The target is the sensory transduction protein RegX3 from Bacillota.

Target sequence: MKELLSRVNALIRRAYGQTEDKQLSFGGIVINTATRTVTRNGEKVMLAQREFDLLVYLCRNRNTAIPKEKLLSEVWGAFSEVEPSTLTVHIRWLREKLEDDPASPKYIKTVWRLGYMLEVDE

Starting nanobody, numbered sequentially along the chain: EVQLVESGGGLVQAGGSLGLSCSASGLTSDINQIGWYRQAPGKQREFVARINIIGLTKYADTVKGRFTISRDNAKNTVYLQMNSLKPEDTAVYYCSSKAINSPRYWGQGTLVTVSS

All structures and binding effects here are computed rather than measured, so any of them may be mistaken.

What happens if the nanobody's arginine 50 goes to lysine and isoleucine 100 to methionine? Predicted affinity is lower than for the parent, the best design so far. In CDR2, Arg50 forms salt bridges with the target's Glu119 and Glu122, while Ile100 in CDR3 rests against target Tyr57, Ile66 and Lys70. Although charge and hydrophobicity are preserved, the variant has no reliable pose, and the step is dropped.

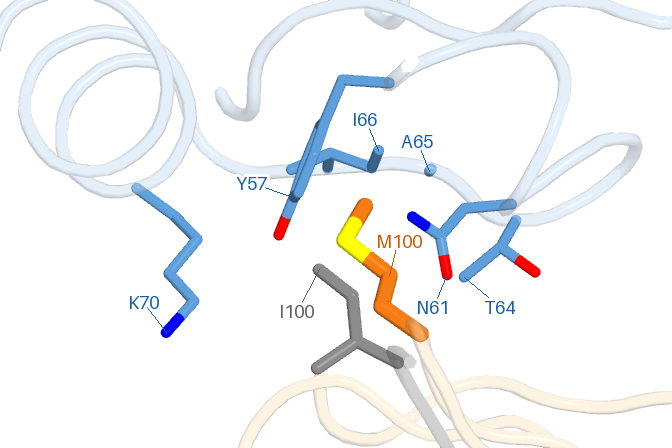
Isoleucine 100 to methionine, overlaid on the parent's pose near target Tyr57, Ile66 and Lys70, with the old side chain gray, the new one orange and target residues blue. The close-ups each come from a single predicted structure, whose polar contacts are dashed; the text follows the consensus of the predictions, so the two can differ.

How does the binder fare with glutamine 33 to arginine and asparagine 101 to tryptophan? The pair is predicted to be harmful. Gln33 in CDR1 hydrogen-bonds to the backbone of target Asn63, and Asn101 in CDR3 lies against target Tyr57 and hydrogen-bonds to Asn61. Larger side chains may disturb these polar contacts, but no dependable pose shows how.

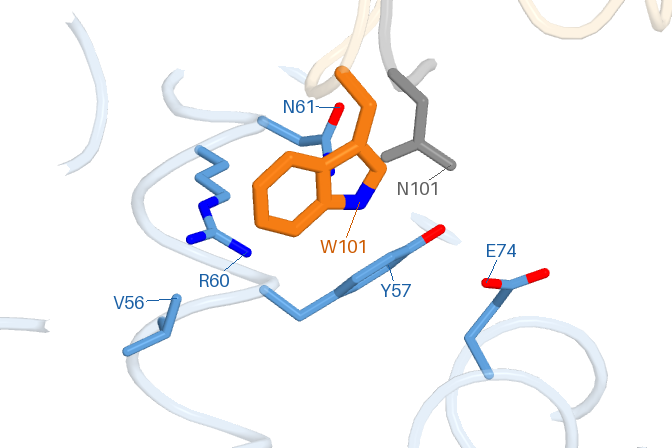
Asparagine 101 to tryptophan, overlaid on the parent's pose near target Tyr57, Arg60 and Asn61.

What about leucine 56 to phenylalanine with lysine 58 to asparagine, both in CDR2? Predicted affinity is again lower. Leu56 only grazes the target's Val111 and Leu114, whereas Lys58 has a salt bridge to its Glu119. Losing that charge is a plausible cause, though the pose is uncertain and neither replacement is tested alone.

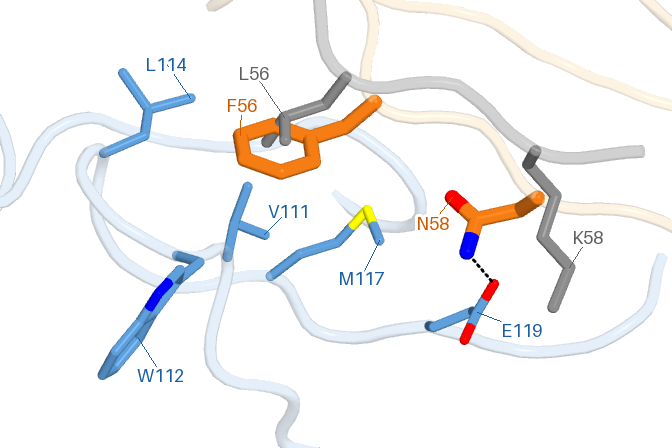
Leucine 56 to phenylalanine and lysine 58 to asparagine, near target Val111, Leu114 and Glu119.

Where does glutamine 33 to isoleucine lead when joined by leucine 56 to asparagine? It leads to lower predicted affinity and an unsettled pose. Isoleucine's side chain cannot hydrogen-bond to the target's Asn63 backbone as Gln33 does, and asparagine brings a polar group toward hydrophobic target Val111 and Leu114. Either mismatch could matter.

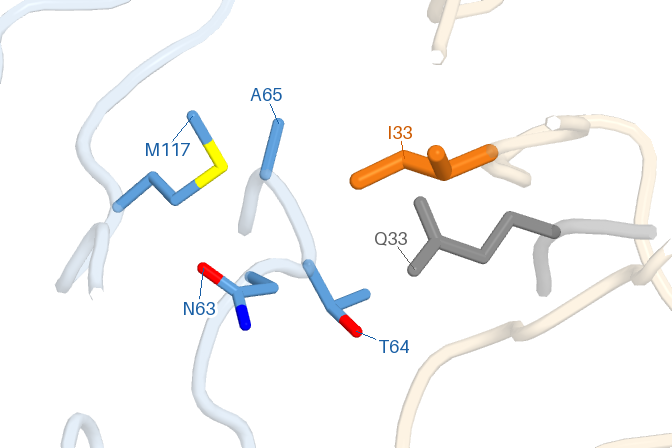
Glutamine 33 to isoleucine, beside target Asn63, Thr64 and Ala65.

What does lysine 98 to isoleucine do by itself? This CDR3 replacement is predicted to be harmful. Lys98 merely brushes the target's Arg60, Asn61 and Thr64, so its contacts hardly explain why the variant lacks a trustworthy pose. Those polar surroundings may suit a hydrophobic side chain poorly. The starting design remains the parent.

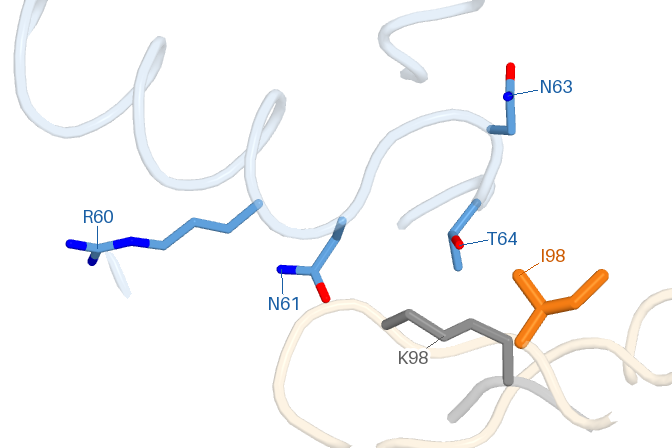
Lysine 98 to isoleucine, overlaid on the parent's pose near target Arg60, Asn61 and Thr64.

How does asparagine 52 to phenylalanine, in CDR2, compare? Predicted affinity is higher. Asn52 scarcely reaches the target's Ala65 and Leu114, but the ring packs against Thr64, Ala65 and Met117, probably covering nonpolar surface that the small amide leaves open.

The pose shifts too. The binder's Asn32 now touches target Thr64 and hydrogen-bonds to the Ala65 backbone. In exchange, binder Ile31 leaves target Pro67, Ile100 leaves target Tyr57, and Arg50 loses its bridge to target Glu119. The Phe52 design becomes the parent.

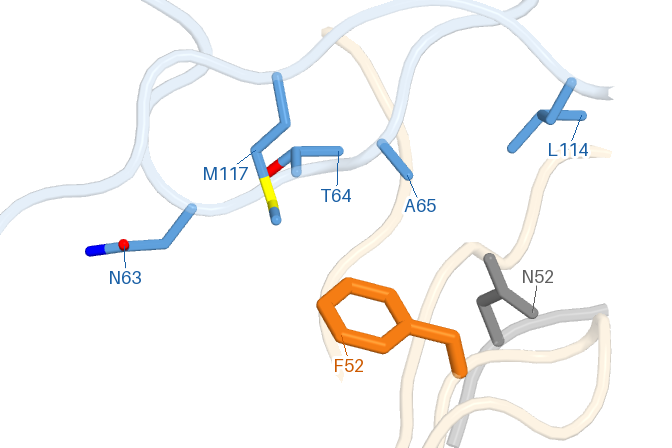
Asparagine 52 to phenylalanine, among target Thr64, Ala65, Leu114 and Met117.

What follows from phenylalanine 52 to valine together with asparagine 101 to tryptophan? The combination is predicted to be very harmful, and no convincing pose emerges. Valine is probably too short to span target Thr64, Ala65 and Met117. Tryptophan meanwhile removes the amide of Asn101, which in this parent hydrogen-bonds to target Tyr57 and Asn61.

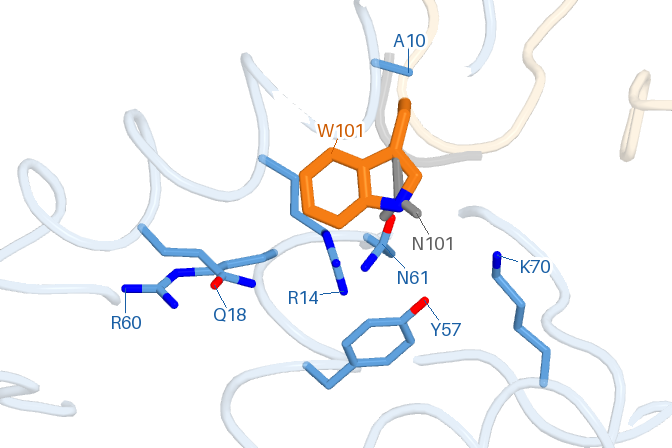
Asparagine 101 to tryptophan, near target Tyr57, Asn61 and Lys70.

What is the effect of arginine 50 to threonine alone? Predicted affinity is much lower. Arg50 bridges to the target's Glu122, while Thr50 makes no lasting contact. Since nothing else is replaced, this step shows that position 50 matters, presumably because a long, positive side chain is needed to reach the acid.

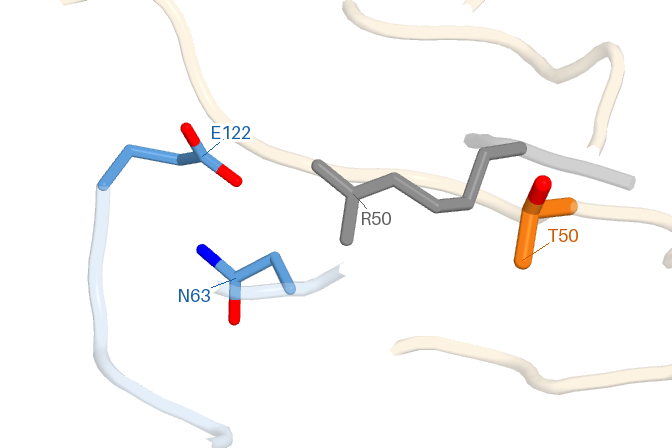
Arginine 50 to threonine, with target Asn63 and Glu122.

And arginine 50 to asparagine, with serine 102 to leucine? Here too predicted affinity is far lower, and the pose is in doubt. Ser102 in CDR3 has no persistent target contact to lose. Asparagine, like threonine, cannot form the salt bridge to target Glu122, which makes position 50 the likelier culprit.

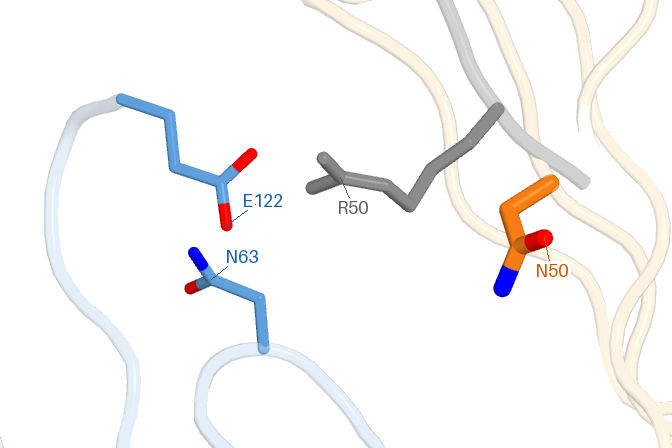
Arginine 50 to asparagine, with target Asn63 and Glu122.

How do phenylalanine 52 to leucine and lysine 58 to leucine work together? They are predicted to be strongly harmful. Leucine offers less surface than the ring to target Thr64, Ala65 and Met117. At 58 it removes a like-charge approach to target Lys109, but also the salt bridge to Glu119. With the pose unresolved, the two effects cannot be separated.

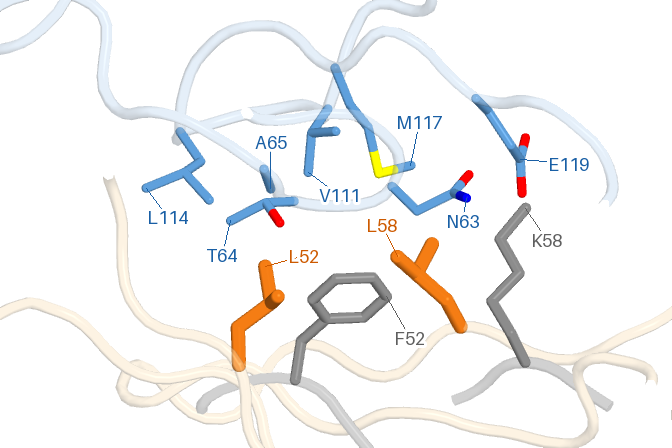
Phenylalanine 52 to leucine and lysine 58 to leucine, near target Ala65, Met117 and Glu119.

What comes of lysine 58 to arginine and asparagine 101 to aspartate? This step is predicted to be helpful. Arg58 keeps the bridge to target Glu119 and also packs against that residue. Asp101, similar in shape to asparagine, retains the contacts with target Tyr57 and Asn61 and adds a salt bridge to Lys70, although it sits near the like-charged Glu74. Either replacement could supply the gain, and both pass into the new parent.

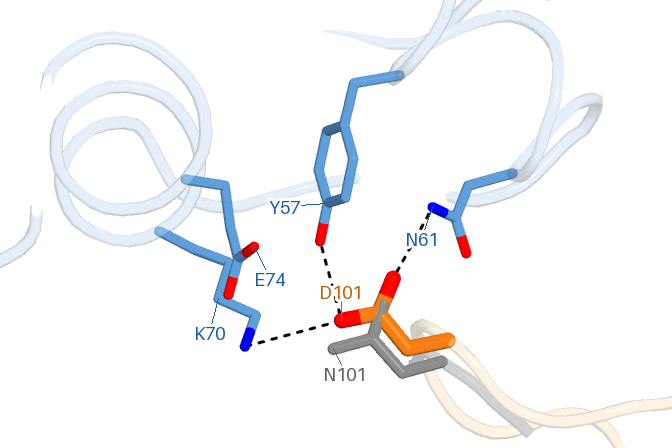
Asparagine 101 to aspartate, with the old binder overlaid on the new pose beside target Tyr57, Asn61, Lys70 and Glu74.

What does proline 103 to aspartate do in CDR3? It is predicted to be harmless, with no clear gain. Pro103 has no stable contact, and Asp103 just skims the target's Ser6 and Arg13, while binder Arg58 stops packing against target Glu119. The position seems peripheral, and the parent keeps its proline.

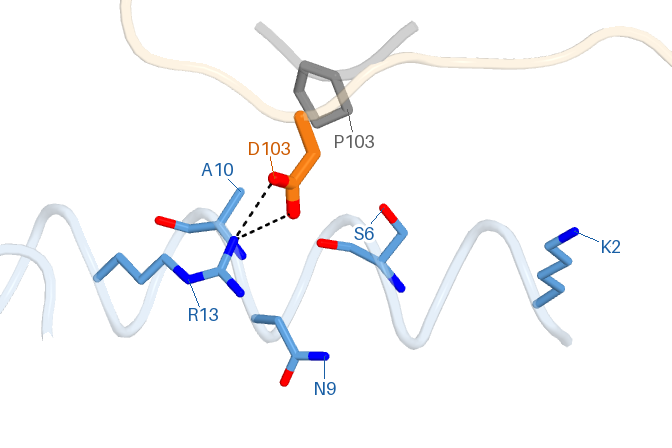
Proline 103 to aspartate, near target Ser6 and Arg13.

How does phenylalanine 52 to tryptophan fare alongside arginine 58 to glycine? Predicted affinity is lower. The larger ring keeps target Ala65 and Met117 and reaches Val111 and Leu114, but glycine gives up all contact with Glu119.

In the shifted pose, binder Arg50 bridges to that glutamate, Leu56 meets target Leu114 and Lys98 hydrogen-bonds to target Asn61, while Asn32 stops packing on target Thr64. The new contacts apparently fail to compensate, though tryptophan's own effect is unknown.

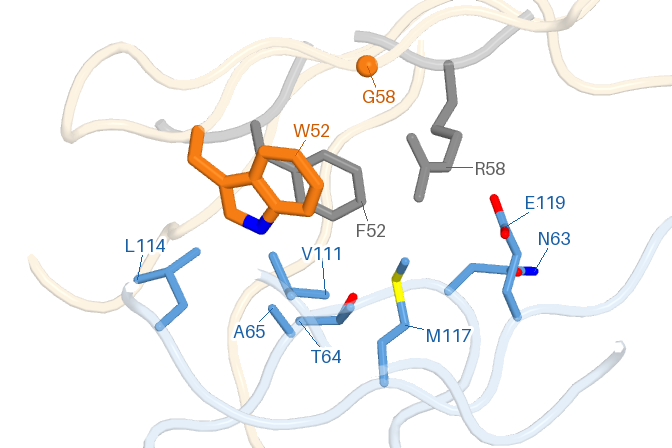
Phenylalanine 52 to tryptophan and arginine 58 to glycine, near target Val111, Leu114, Met117 and Glu119.

What if arginine 50 goes to valine and aspartate 101 to asparagine? Predicted affinity is much lower, with no credible pose. Arg50 lies against target Asn63 in this parent, and Asp101 bridges to target Lys70. Both charges disappear, but earlier parents accommodate Asn101, so the loss of arginine probably weighs more.

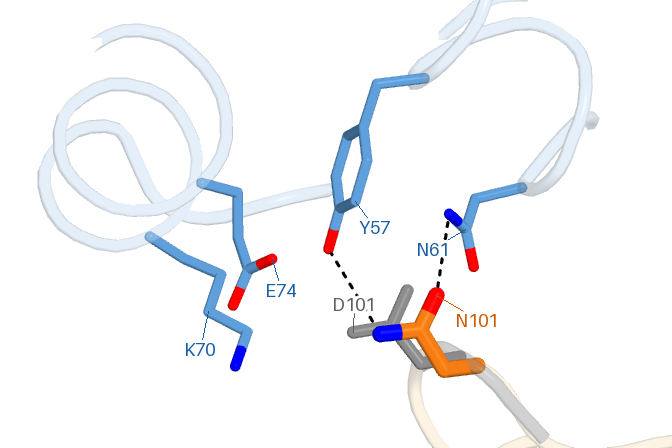
Aspartate 101 to asparagine, among target Tyr57, Asn61, Lys70 and Glu74.

How does the design respond to proline 103 to arginine? The replacement is predicted to be harmful. Neither residue holds a target contact, so the effect looks indirect. Binder Asp101 loses its hydrogen bond and packing with target Tyr57, Ile100 trades target Ile66 for Pro67 and Lys70, and Lys98 gains a hydrogen bond to target Thr64. Since aspartate is tolerated here, arginine itself, more than the missing proline, may unsettle CDR3.

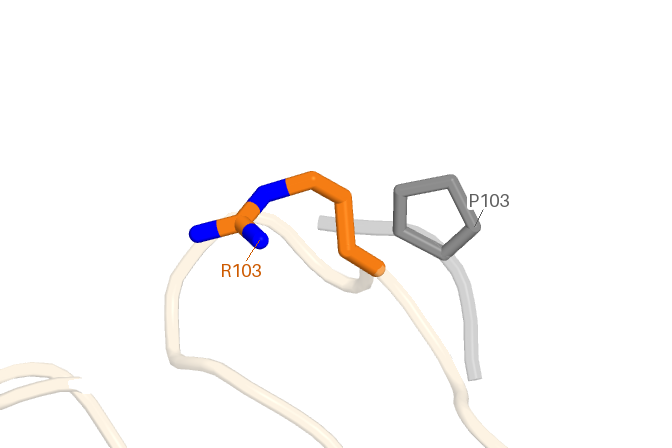
Proline 103 to arginine, with the old binder overlaid on the new pose and no target residue close enough to draw.

What results from arginine 50 to tyrosine with isoleucine 100 to histidine? Predicted affinity is far lower, and the binder cannot be placed reliably. Tyrosine is large but lacks the charge of Arg50, which packs against target Asn63 in the parent. Histidine brings polarity to a hydrophobic contact with target Ile66. Both could contribute.

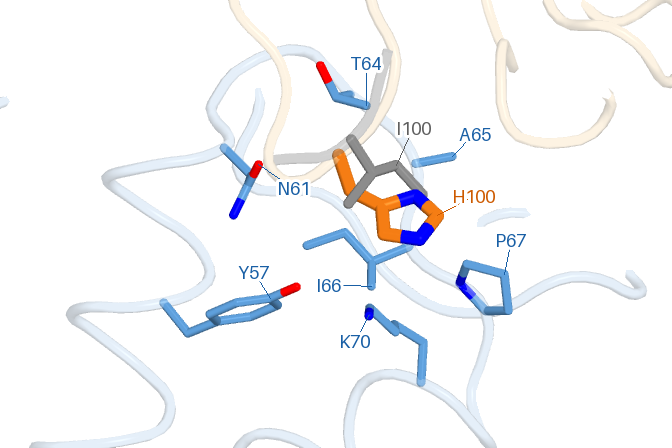
Isoleucine 100 to histidine, near target Tyr57, Ile66 and Lys70.

What about isoleucine 54 to phenylalanine, in CDR2? Predicted affinity is essentially unchanged. Ile54 rests on the target's Leu114, and the ring extends that contact to Ala65 and Val111. A broader contact need not improve a design, and the parent retains Ile54.

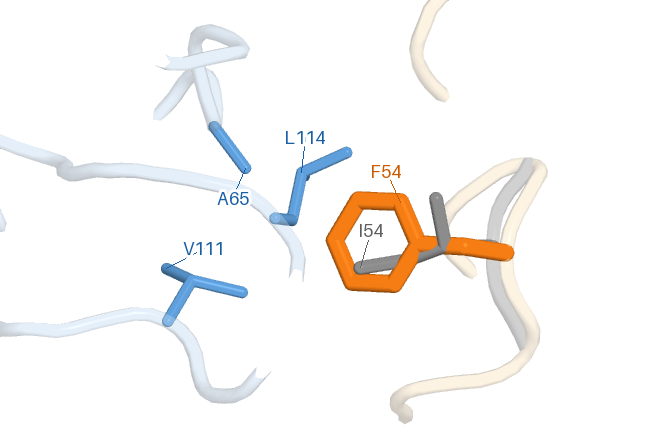
Isoleucine 54 to phenylalanine, with the old binder overlaid on the new pose beside target Ala65, Val111 and Leu114.

What do glutamine 33 to histidine and isoleucine 34 to methionine do in CDR1? Together they are predicted to be helpful. His33 preserves the hydrogen bond to the target's Asn63 backbone, adds one to Thr64 and packs against that threonine. Position 34 makes no steady target contact before or after. Histidine is thus the more obvious explanation, but an indirect effect of methionine cannot be excluded, and both are kept.

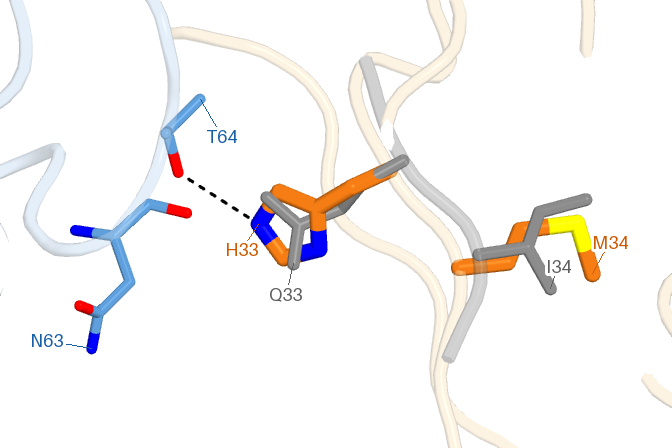
Glutamine 33 to histidine and isoleucine 34 to methionine, near target Asn63 and Thr64.

This design is the best overall, with a confidently modelled interface and much higher predicted affinity than the start. It carries the replacements His33, Met34, Phe52, Arg58 and Asp101.

Its sequence is: EVQLVESGGGLVQAGGSLGLSCSASGLTSDINHMGWYRQAPGKQREFVARIFIIGLTRYADTVKGRFTISRDNAKNTVYLQMNSLKPEDTAVYYCSSKAIDSPRYWGQGTLVTVSS

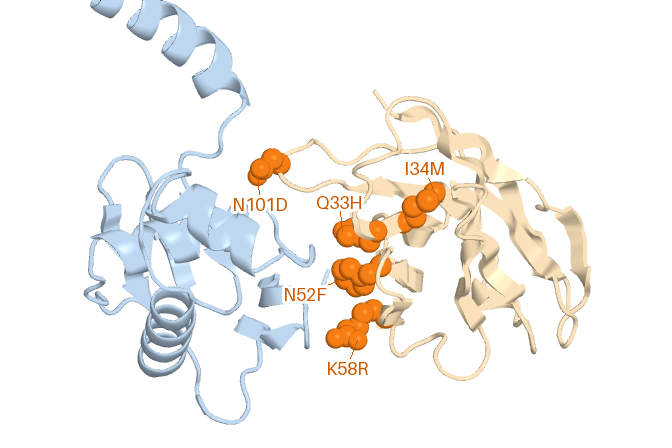
The whole final complex, with the target pale blue, the binder pale orange and side chains that differ from the start as orange spheres.

The predictions favor a binder that meets the target's Asn63 to Ala65 loop with hydrogen bonds from Asn32 and His33, and lays an aromatic ring at 52 across that loop and target Met117. They favor long, positive side chains facing the target's acids, with Arg50 paired to Glu122 and Arg58 to Glu119. The binder's Tyr37 and Arg104 also engage that Glu122. At 101, a small hydrogen-bonding residue suits target Tyr57 and Asn61, and aspartate adds a bridge to Lys70. Hydrophobic side chains at 54 and 100 cover target Leu114 and Ile66, with no predicted benefit from phenylalanine at 54.

The clearest thing to avoid is giving up Arg50, since every variant without it has lower predicted affinity. Isoleucine at 98 and arginine at 103 are each disfavored on their own. Aliphatic residues at 52, neutral ones at 58, tryptophan at 101 and substitutes for Ile100 also fare poorly, though that evidence comes only from paired replacements.